A tryptophan in a loop of the target, with several binder side chains gathered around it, was the landmark of this site. The target was subunit A of sulfite reductase, or possibly one domain of it, and the binder was a miniprotein of 94 residues. All the structures and binding effects here came from prediction, and none from a laboratory test.

The target's sequence was: MGFQLTADGFAKTIDALKEHYLIYAPVLKKGTGRFTDTDIVRYDFVNEASEIELERKSDYAFKEFLTPLSETLLFFTEDQVKAADIPDKPVLIFLRSCDLHAVRRQDDMYLNNGWTPDWFFKRRRDLVKFVLIGCKKSYQNCFCVSMGSNRSEDGYVFSVETDGDGFACDVPDTGFVPFFAAGQAADIKPSYVTKNDFEVRVPDQVPGAILKHALWDEYSSRCIGCGRCNYVCPTCTCYTMQDIFYHENGKVGERRRVAAACMVDGFTNVAGGGEYRKSQGERMRYRVLHKISDHKKRFGENMCIGCGRCDDACPEYISYSNILNKVTDAVENLGKEVQ

The starting binder's sequence was: GFEEILKDFDPFSKEFYEKLVKEFLKEFGDGLSKVRLIFPVENPSEEIIDFLNQNTAKTGLLELDDKKFNLIITDFFYEDGEYFVELDIIKLAN

The two are predicted to dock like this:
């Protein structure tokens, strides 16, 4: 069921929703850019409709509520261990179609990987419902069409996009229809991107010879190991555990889960205390193949959803989309040599 | 004991973790809220190695006898020709 809303009408919708939900949405953060006093779009909890940024791609992904960069999991006392509290109010997360596809990849890794769901992720995930932000244009570095993430047919309670001075909403979840009392009934469908500025190709399978291919060598000199590409990515899901003790006796403290970045030194320190991947070329190989080979082998789909945030964020202008095309070219050239 | 259960390490099996919690309760009862197990894993499969390397800490909740346990694989490493796993069993307060 679709609705047209004025700006005042949408504000009434948000006012009604916030009585039942925390609202987590893209917010324009003026003067908080990475290297200058430029603006960024980042997720935050909002109290008013006017705070919600619907027309710009967010610089950081939606994931920080579900997988905080640093999350206290447990408190230790001298004789007990208690789980840290989380919000008990449900959360509405406003996100675009490509990010809604990224939710499935997070669910693969946290809910469908191992003997049971990851309990700390699940208790947050169970609080969440999604609002789809319509995409009226392709943004810089997007390749969502190539990755098949540009459309979502379900998985959201309503959609929203700007429409002139007002808003257009599609409300497939009938339980959400009462929140749109200020809306005028209309035939609304979410806007989806059908073309990006460039095309990305991903191979069906990656042969073992690619592991030793020279294409990775350039990243050892180009990449500075800052991890920005990991932190902006909606499908980077790895973390480390840190125990922090408040006293010298080592009995009172907390356990934190902290986001891990495969492009940063120390991520793959296993076996013998040494680092498994010693160069930025090797780290880039892992980052790429983890998302377009390893995840596909285990779950049947690419982990990359084509949002382009990593390309937007790299201070050295390393393009993940170009790396994917280089890998595909290398795979095709190996096929020609075998023939 | 723990040694017998750990010989059949299977990070994908709920039964493996249930055995660990039962042994924890048998050995420690109410006297301990956590234990850290460090043990060798003989010839782990490629699937197990990939799992442990993709995510070095997995956390699950197990309820047994109205008690809650958090089970966490906190480390995976290779030393002196063997693979080792570090696993915490944590009894949560009500």
């Amino acid at each position: 069921m679709g609705f047209q809303l004025t700006a005042d009408g949408f504000a009434k919708t948000i006012d009604a929703l916030k009585e039942h939900y925390l609202i987590y949405a893209p917010v324009l953060k003026k003067g908080t850019g990475r290297f200058t006093d430029t603006d960024i779009v980042r997720y935050d909890f909002v109290n008013e409709a006017s705070e919600i940024e619907l027309e710009r791609k967010s610089d950081y992904a939606f994931k920080e509520f579900l997988t905080p960069l640093s999350e206290t999991l447990l408190f230790f006392t001298e004789d007990q261990v208690k789980a840290a509290d989380i919000p008990d109010k449900p959360v509405l997360i406003f996100l675009r179609s490509c990010d809604l596809h990224a939710v499935r990849r997070q669910d693969d890794m946290y809910l469908n990987n191992g003997w049971t769901p990851d309990w700390f992720f699940k208790r947050r995930r169970d609080l969440v419902k999604f609002v789809l932000i319509g995409c009226k244009k392709s943004y810089q570095n997007c390749f969502c069409v190539s990755m098949g993430s540009n459309r979502s047919e379900d998985g959201y309670v309503f959609s929203v996009e700007t429409d002139g001075d007002g808003f257009a909403c599609d409300v497939p979840d009938t339980g959400f229809v009462p929140f749109f009392a200020a809306g005028q009934a209309a035939d609304i469908k979410p806007s989806y991107v059908t073309k990006n500025d460039f095309e990305v190709r991903v191979p069906d399978q990656v042969p073992g010879a690619i592991l030793k291919h020279a294409l990775w060598d350039e990243y050892s000199s180009r990449c500075i190991g800052c991890g920005r590409c990991n932190y902006v990515c909606p499908t980077c899901t790895c973390y480390t555990m840190q125990d922090i003790f408040y006293h010298e006796n080592g009995k009172v403290g907390e356990r934190r889960r902290v986001a891990a970045a495969c492009m940063v030194d120390g991520f793959t320190n296993v076996a013998g205390g040494g680092e498994y991947r010693k160069s930025q070329g090797e780290r880039m190989r892992y980052r790429v193949l983890h998302k377009i080979s390893d995840h596909k082998k285990r779950f049947g789909e690419n982990m990359c959803i084509g949002c382009g945030r990593c390309d937007d964020a790299c201070p050295e202008y390393i393009s993940y989309s170009n790396i994917l095309n280089k890998v595909t070219d290398a795979v095709e050239n190996l096929g020609k040599e075998v023939q | 004991g723990f040694e017998e259960i750990l010989k059949d390490f299977d990070p994908f099996s709920k039964e493996f973790y249930e055995k660990l919690v039962k042994e924890f309760l048998k050995e420690f009862g109410d006297g301990l809220s956590k234990v850290r197990l460090i043990f060798p894993v003989e010839n782990p499969s490629e699937e197990i190695i990939d799992f442990l390397n993709q995510n070095t800490a997995k956390t699950g909740l197990l309820e047994l006898d109205d008690k809650k346990f958090n089970l966490i694989i906190t480390d995976f490493f290779y030393e002196d020709g063997e693979y080792f796993v570090e696993l915490d069993i944590i009894k949560l307060a009500n």

That tryptophan was the target's Trp115, and the binder's Lys14, Tyr17, Leu62 and Leu71 lay against it. Nearby, the binder's Thr59 made a backbone hydrogen bond with the target's Trp119. Elsewhere, the binder's Asp88 formed a salt bridge with the target's Arg255. Mutations were made on the binder, always on the running best, which at first was the starting design.

The phenylalanine 76 to tryptophan form of the binder was predicted to grip the target about as tightly. This strand residue had only grazed the target's Val270 and Ala271. The larger ring rested against Val270, but that apparently added little, and the mutation was not kept.

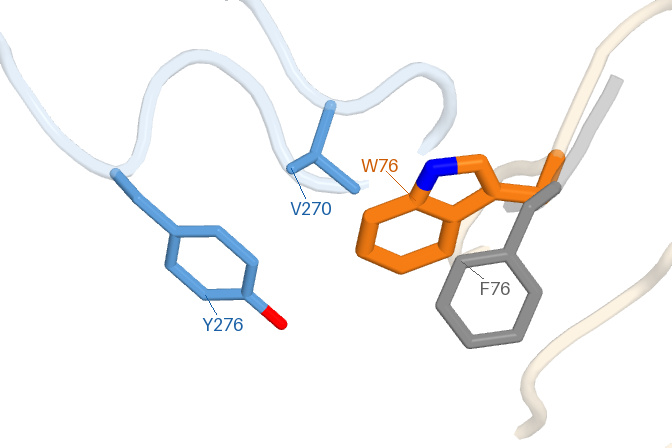
Phenylalanine 76 to tryptophan near the target's Val270 and Tyr276, with the old side chain gray, the new one orange and target residues blue. In every panel, a dashed line is a polar contact in that particular model; some don't hold up in repeat predictions, and the text doesn't count them.

According to the prediction, the phenylalanine 77 to leucine variant bound much like the running best. Leucine gave up a faint touch on the target's Val270 and Ala271, and the binder's Ala93 lost contact with the target's Lys82. Neither seemed to matter much, and the running best stayed.

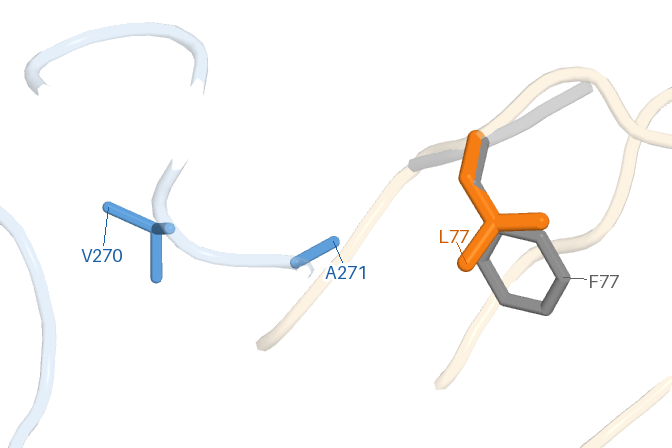
Phenylalanine 77 to leucine, with the target's Val270 and Ala271.

For the leucine 71 to glutamate variant, the computed strength of binding shrank sharply. Leucine had reached from a strand to the target's Trp115, and with glutamate the complex could not be modelled reliably. A carboxylate is costly to take out of water, so it probably made a poor replacement against that ring.

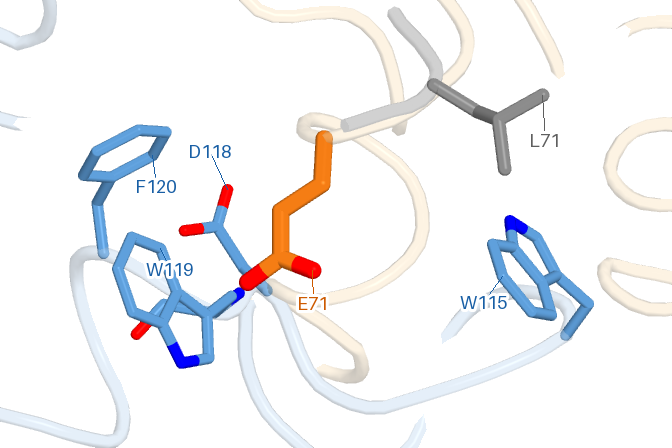
Leucine 71 to glutamate, laid onto the earlier design's pose, with the target's Trp115, Asp118, Trp119 and Phe120.

Mutating lysine 91 to tyrosine rendered the binder neither clearly more nor less potent at binding in the prediction. Both side chains merely brushed the target's Val81. The binder's Leu92 picked up Val81 while its Ile72 let go of the target's Arg255, and the mutation was left behind.

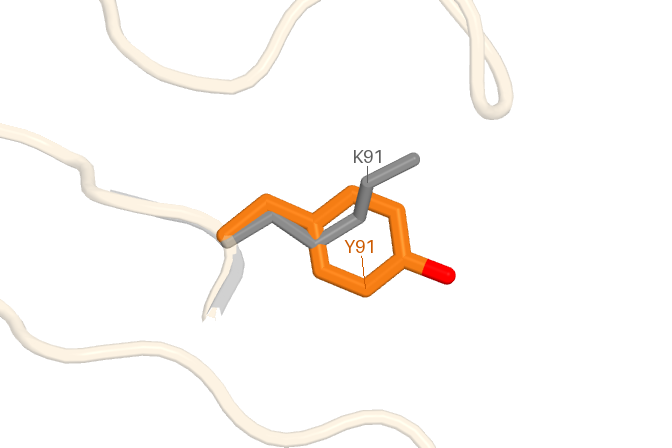
Lysine 91 to tyrosine, with no target residue close enough to be drawn.

The form combining proline 11 to lysine, phenylalanine 51 to leucine and alanine 57 to proline was predicted to grip far less tightly. Lys11 lost a light touch on the target's Trp115, and Leu51 only skimmed Asn113 where phenylalanine had covered Gly114. Loop position 57 left the target's Tyr239 and Met241 for Asn113 and Gly114. That suggested a shifted binder, though no single mutation could be blamed.

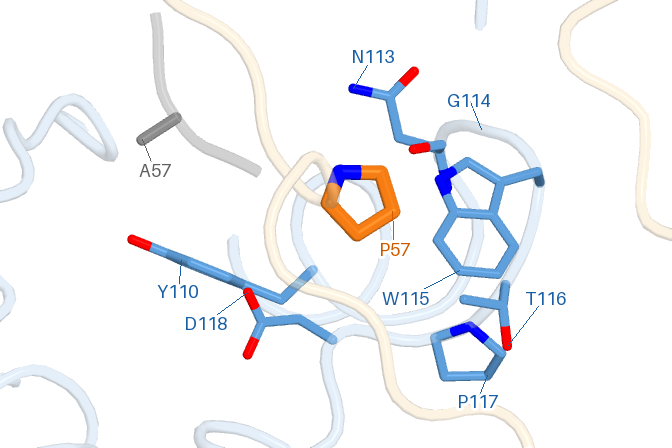
Alanine 57 to proline, with the old binder laid onto the new pose, beside the target's Tyr110 and Asn113 through Asp118.

According to the prediction, the variant with serine 13 to methionine, isoleucine 90 to tyrosine and alanine 93 to lysine bound far worse than the running best. Ser13 had been at the fringe of the target's Trp115, Ile90 against its Val81, and Ala93 against Gln80 and Lys82, with a backbone bond to Val81. No dependable arrangement emerged afterward. Crowding at Val81 or repulsion from Lys82 might have contributed.

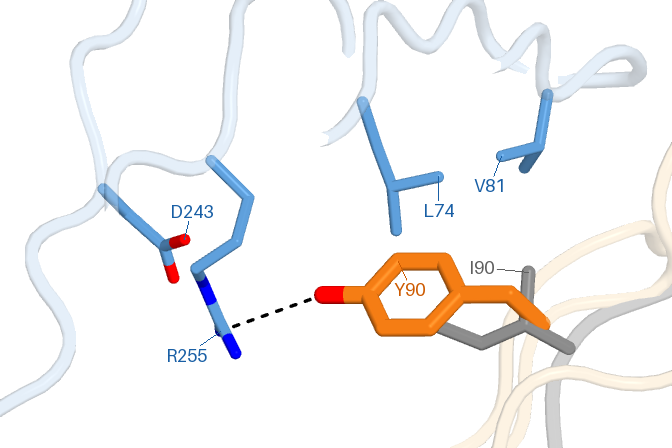
Isoleucine 90 to tyrosine, with the target's Leu74, Val81, Asp243 and Arg255.

With tyrosine 17 to glutamate, lysine 34 to arginine and leucine 61 to glutamate, the modelled strength of binding fell steeply. Glu17, on a helix, still met the target's Trp115 and bonded to the backbone of Thr116. Glu61 stayed against the target's Trp119 and added a hydrogen bond, while position 34 remained marginal. Among other shifts, the binder's Leu62 left Trp115 and its Asp50 approached the target's like-charged Asp294. The new bonds perhaps could not repay the cost of putting charges against aromatic rings.

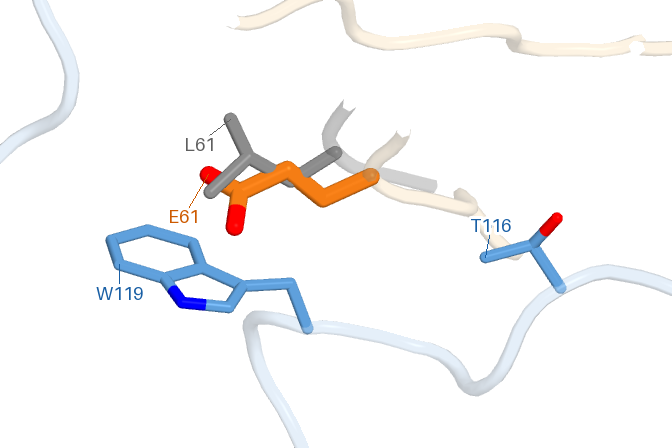
Leucine 61 to glutamate, with the target's Thr116 and Trp119.

Changing aspartate 88 to phenylalanine rendered the binder far less potent at binding, as computed. The salt bridge from this strand to the target's Arg255 was removed, and the binder's placement became uncertain. The acid was probably important, especially as the binder's own Arg36 sat close to that same positive charge.

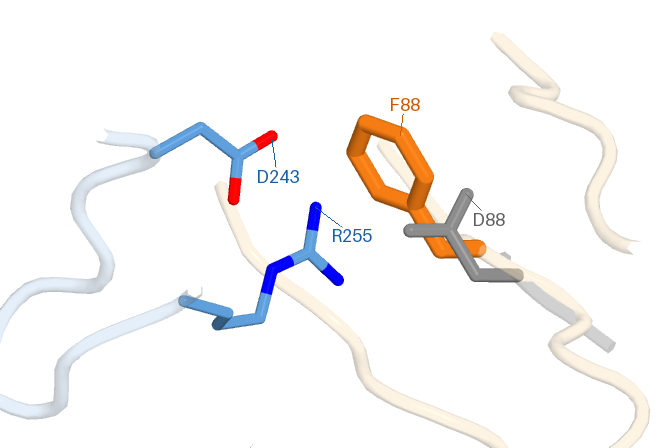
Aspartate 88 to phenylalanine, with the target's Asp243 and Arg255.

The form carrying phenylalanine 12 to valine, glutamine 54 to lysine and asparagine 55 to leucine was expected to grip less tightly. Position 12 stayed peripheral. Lys54 traded contact with the target's His290 for a salt bridge to Asp294, while Leu55 lost the target's Tyr239 and the binder's Ile72 slipped off Arg255. A new salt bridge was evidently not enough to carry the combination.

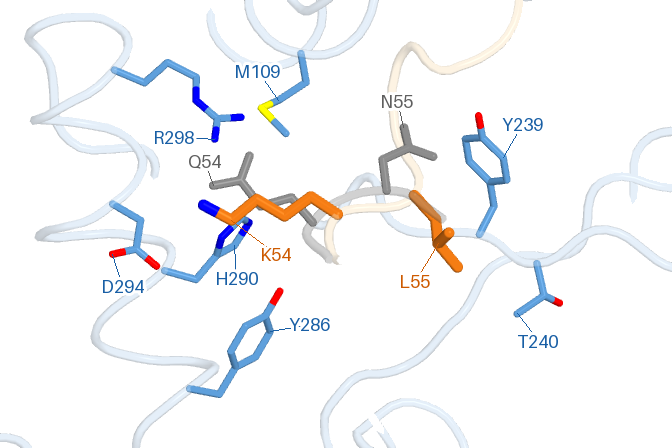
Glutamine 54 to lysine and asparagine 55 to leucine, with target residues including Tyr239, His290 and Asp294.

The prediction had the tyrosine 17 to lysine variant binding far worse than the running best. Lysine still lay on the target's Trp115 and bonded to the backbone of Gly114. However, the binder's Lys14 and Leu62 came off Trp115 and its Phe51 came off Gly114, despite new contacts from Pro11 and Phe12. Both charged replacements at 17 had now accompanied large losses, suggesting that the tyrosine ring helped organize this cluster.

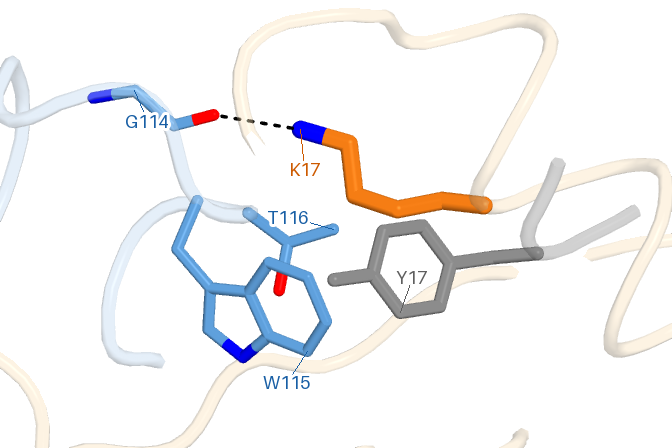
Tyrosine 17 to lysine, with the target's Gly114, Trp115 and Thr116.

For the variant with alanine 57 to aspartate, leucine 71 to tyrosine and alanine 93 to isoleucine, the predicted strength of binding shrank. Tyr71 kept the target's Trp115 and hydrogen bonded to it, and Ile93 preserved alanine's contacts. Asp57 left the target's Met241 and bonded to the backbone of Asn113, Gly114 and Asp118, but sat near the negative charge of that last residue. This repulsion, or the binder's Phe51 leaving Gly114, may have outweighed the added bonds.

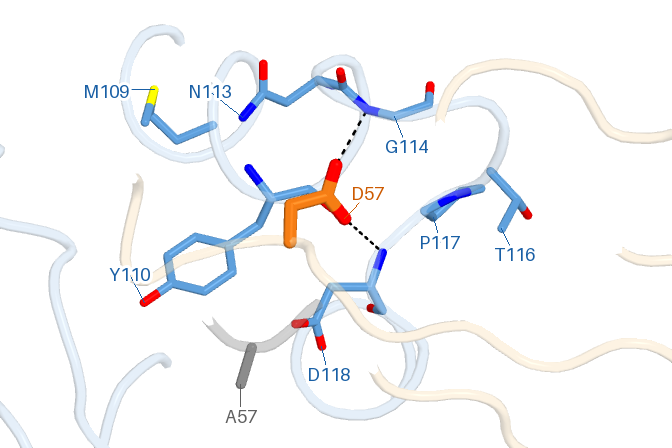
Alanine 57 to aspartate, with the old binder laid onto the new pose, near target residues including Tyr110, Asn113, Gly114 and Asp118.

Mutating threonine 59 to valine rendered the binder far more potent at binding in the prediction. Valine kept the backbone bond with the target's Trp119 and the contact with Phe120, and its backbone gained a bond to Asp118. The binder's Asn70 also came against Trp119. Valine has threonine's branched shape with a methyl in place of the hydroxyl, which likely suited the aromatic surroundings and let the strand seat better. This became the running best.

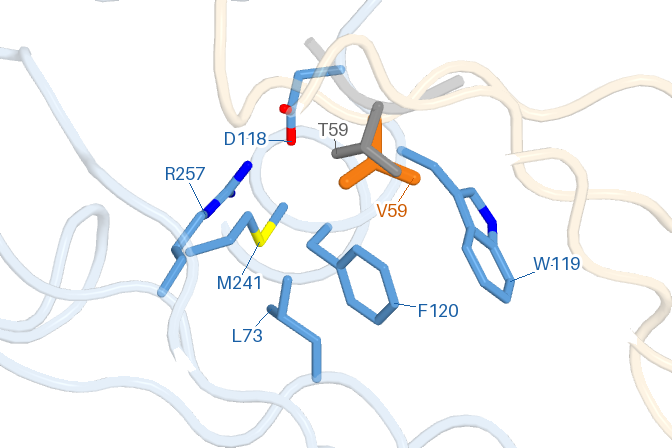
Threonine 59 to valine, with target residues including Asp118, Trp119 and Phe120.

The phenylalanine 12 to glutamate form was modelled as gripping about as tightly as the new running best. This loop position exchanged a glancing contact with the target's Trp115 for a salt bridge to Arg298. Ion pairs at an interface's rim compete with water, which may explain the lack of gain. It was not carried forward.

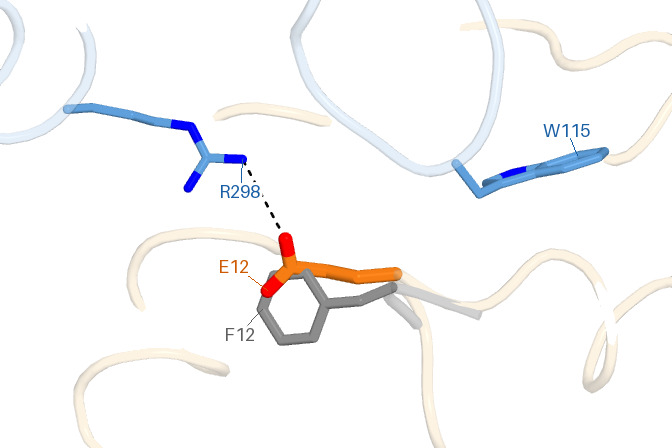
Phenylalanine 12 to glutamate, with the target's Trp115 and Arg298.

According to the prediction, the variant with phenylalanine 12 to tryptophan, phenylalanine 51 to glutamine and aspartate 88 to tyrosine bound far worse than the running best. The old residues had brushed the target's Trp115, covered Gly114 and paired with Arg255, respectively, and no trustworthy complex was found without them. This echoed the earlier aromatic substitution at 88, although the other mutations may have shared responsibility.

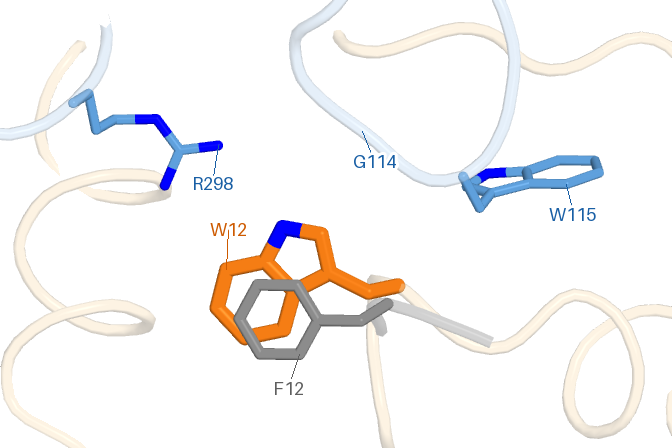
Phenylalanine 12 to tryptophan, laid onto the earlier design's pose, with the target's Gly114, Trp115 and Arg298.

With lysine 14 to phenylalanine, asparagine 70 to phenylalanine and aspartate 75 to glutamate, the computed strength of binding grew. Phe14 offered the target's Trp115 a ring in place of a charged chain. Phe70 spread across the target's Leu74, Ala83, Trp119 and Phe120, where asparagine had met only Trp119. Glu75 lost a faint touch on the target's Thr268, and the binder's Leu92 moved from Trp119 to Val81. Better hydrophobic coverage was the likely cause, but no mutation was tested alone. All three were kept.

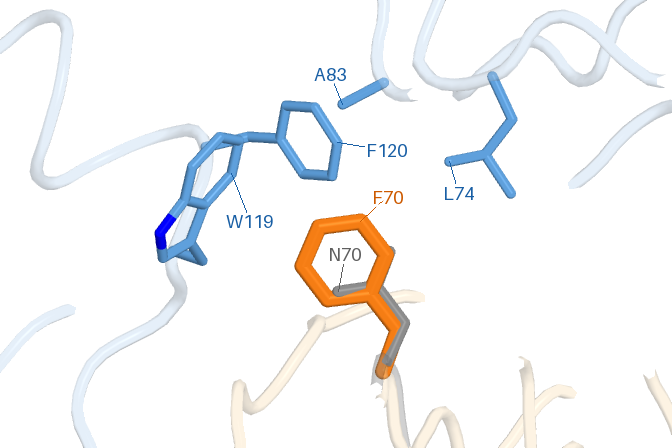
Asparagine 70 to phenylalanine, with the target's Leu74, Ala83, Trp119 and Phe120.

That variant was the overall best, carrying Phe14, Val59, Phe70 and Glu75. It had a confidently modelled interface and was predicted to bind far better than the start.

Its sequence was: GFEEILKDFDPFSFEFYEKLVKEFLKEFGDGLSKVRLIFPVENPSEEIIDFLNQNTAKVGLLELDDKKFFLIITEFFYEDGEYFVELDIIKLAN

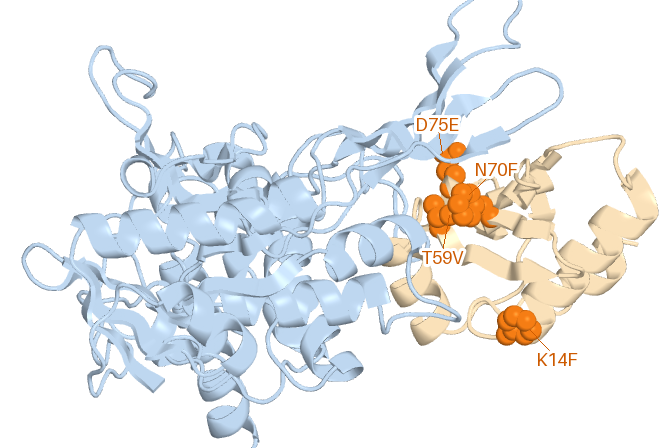
The final complex, with the target pale blue, the binder pale orange and the side chains that differ from the start as orange spheres.

So what did this target want? The predictions favored nonpolar cover for its aromatic residues: the binder's Tyr17, Leu62 and Leu71, and probably Phe14, around Trp115, with Val59, Leu61 and probably Phe70 at Trp119 and Phe120. They favored keeping the backbone bonds at binder positions 59 and 93, and an aspartate at 88 facing the target's Arg255. Phe51, Ala57 and Ile90 seemed worth preserving, though they were only changed in combinations. The changes to avoid were charges at 17 or 71 and aromatic rings at 88, while new salt bridges and substitutions at the rim brought no clear predicted gain.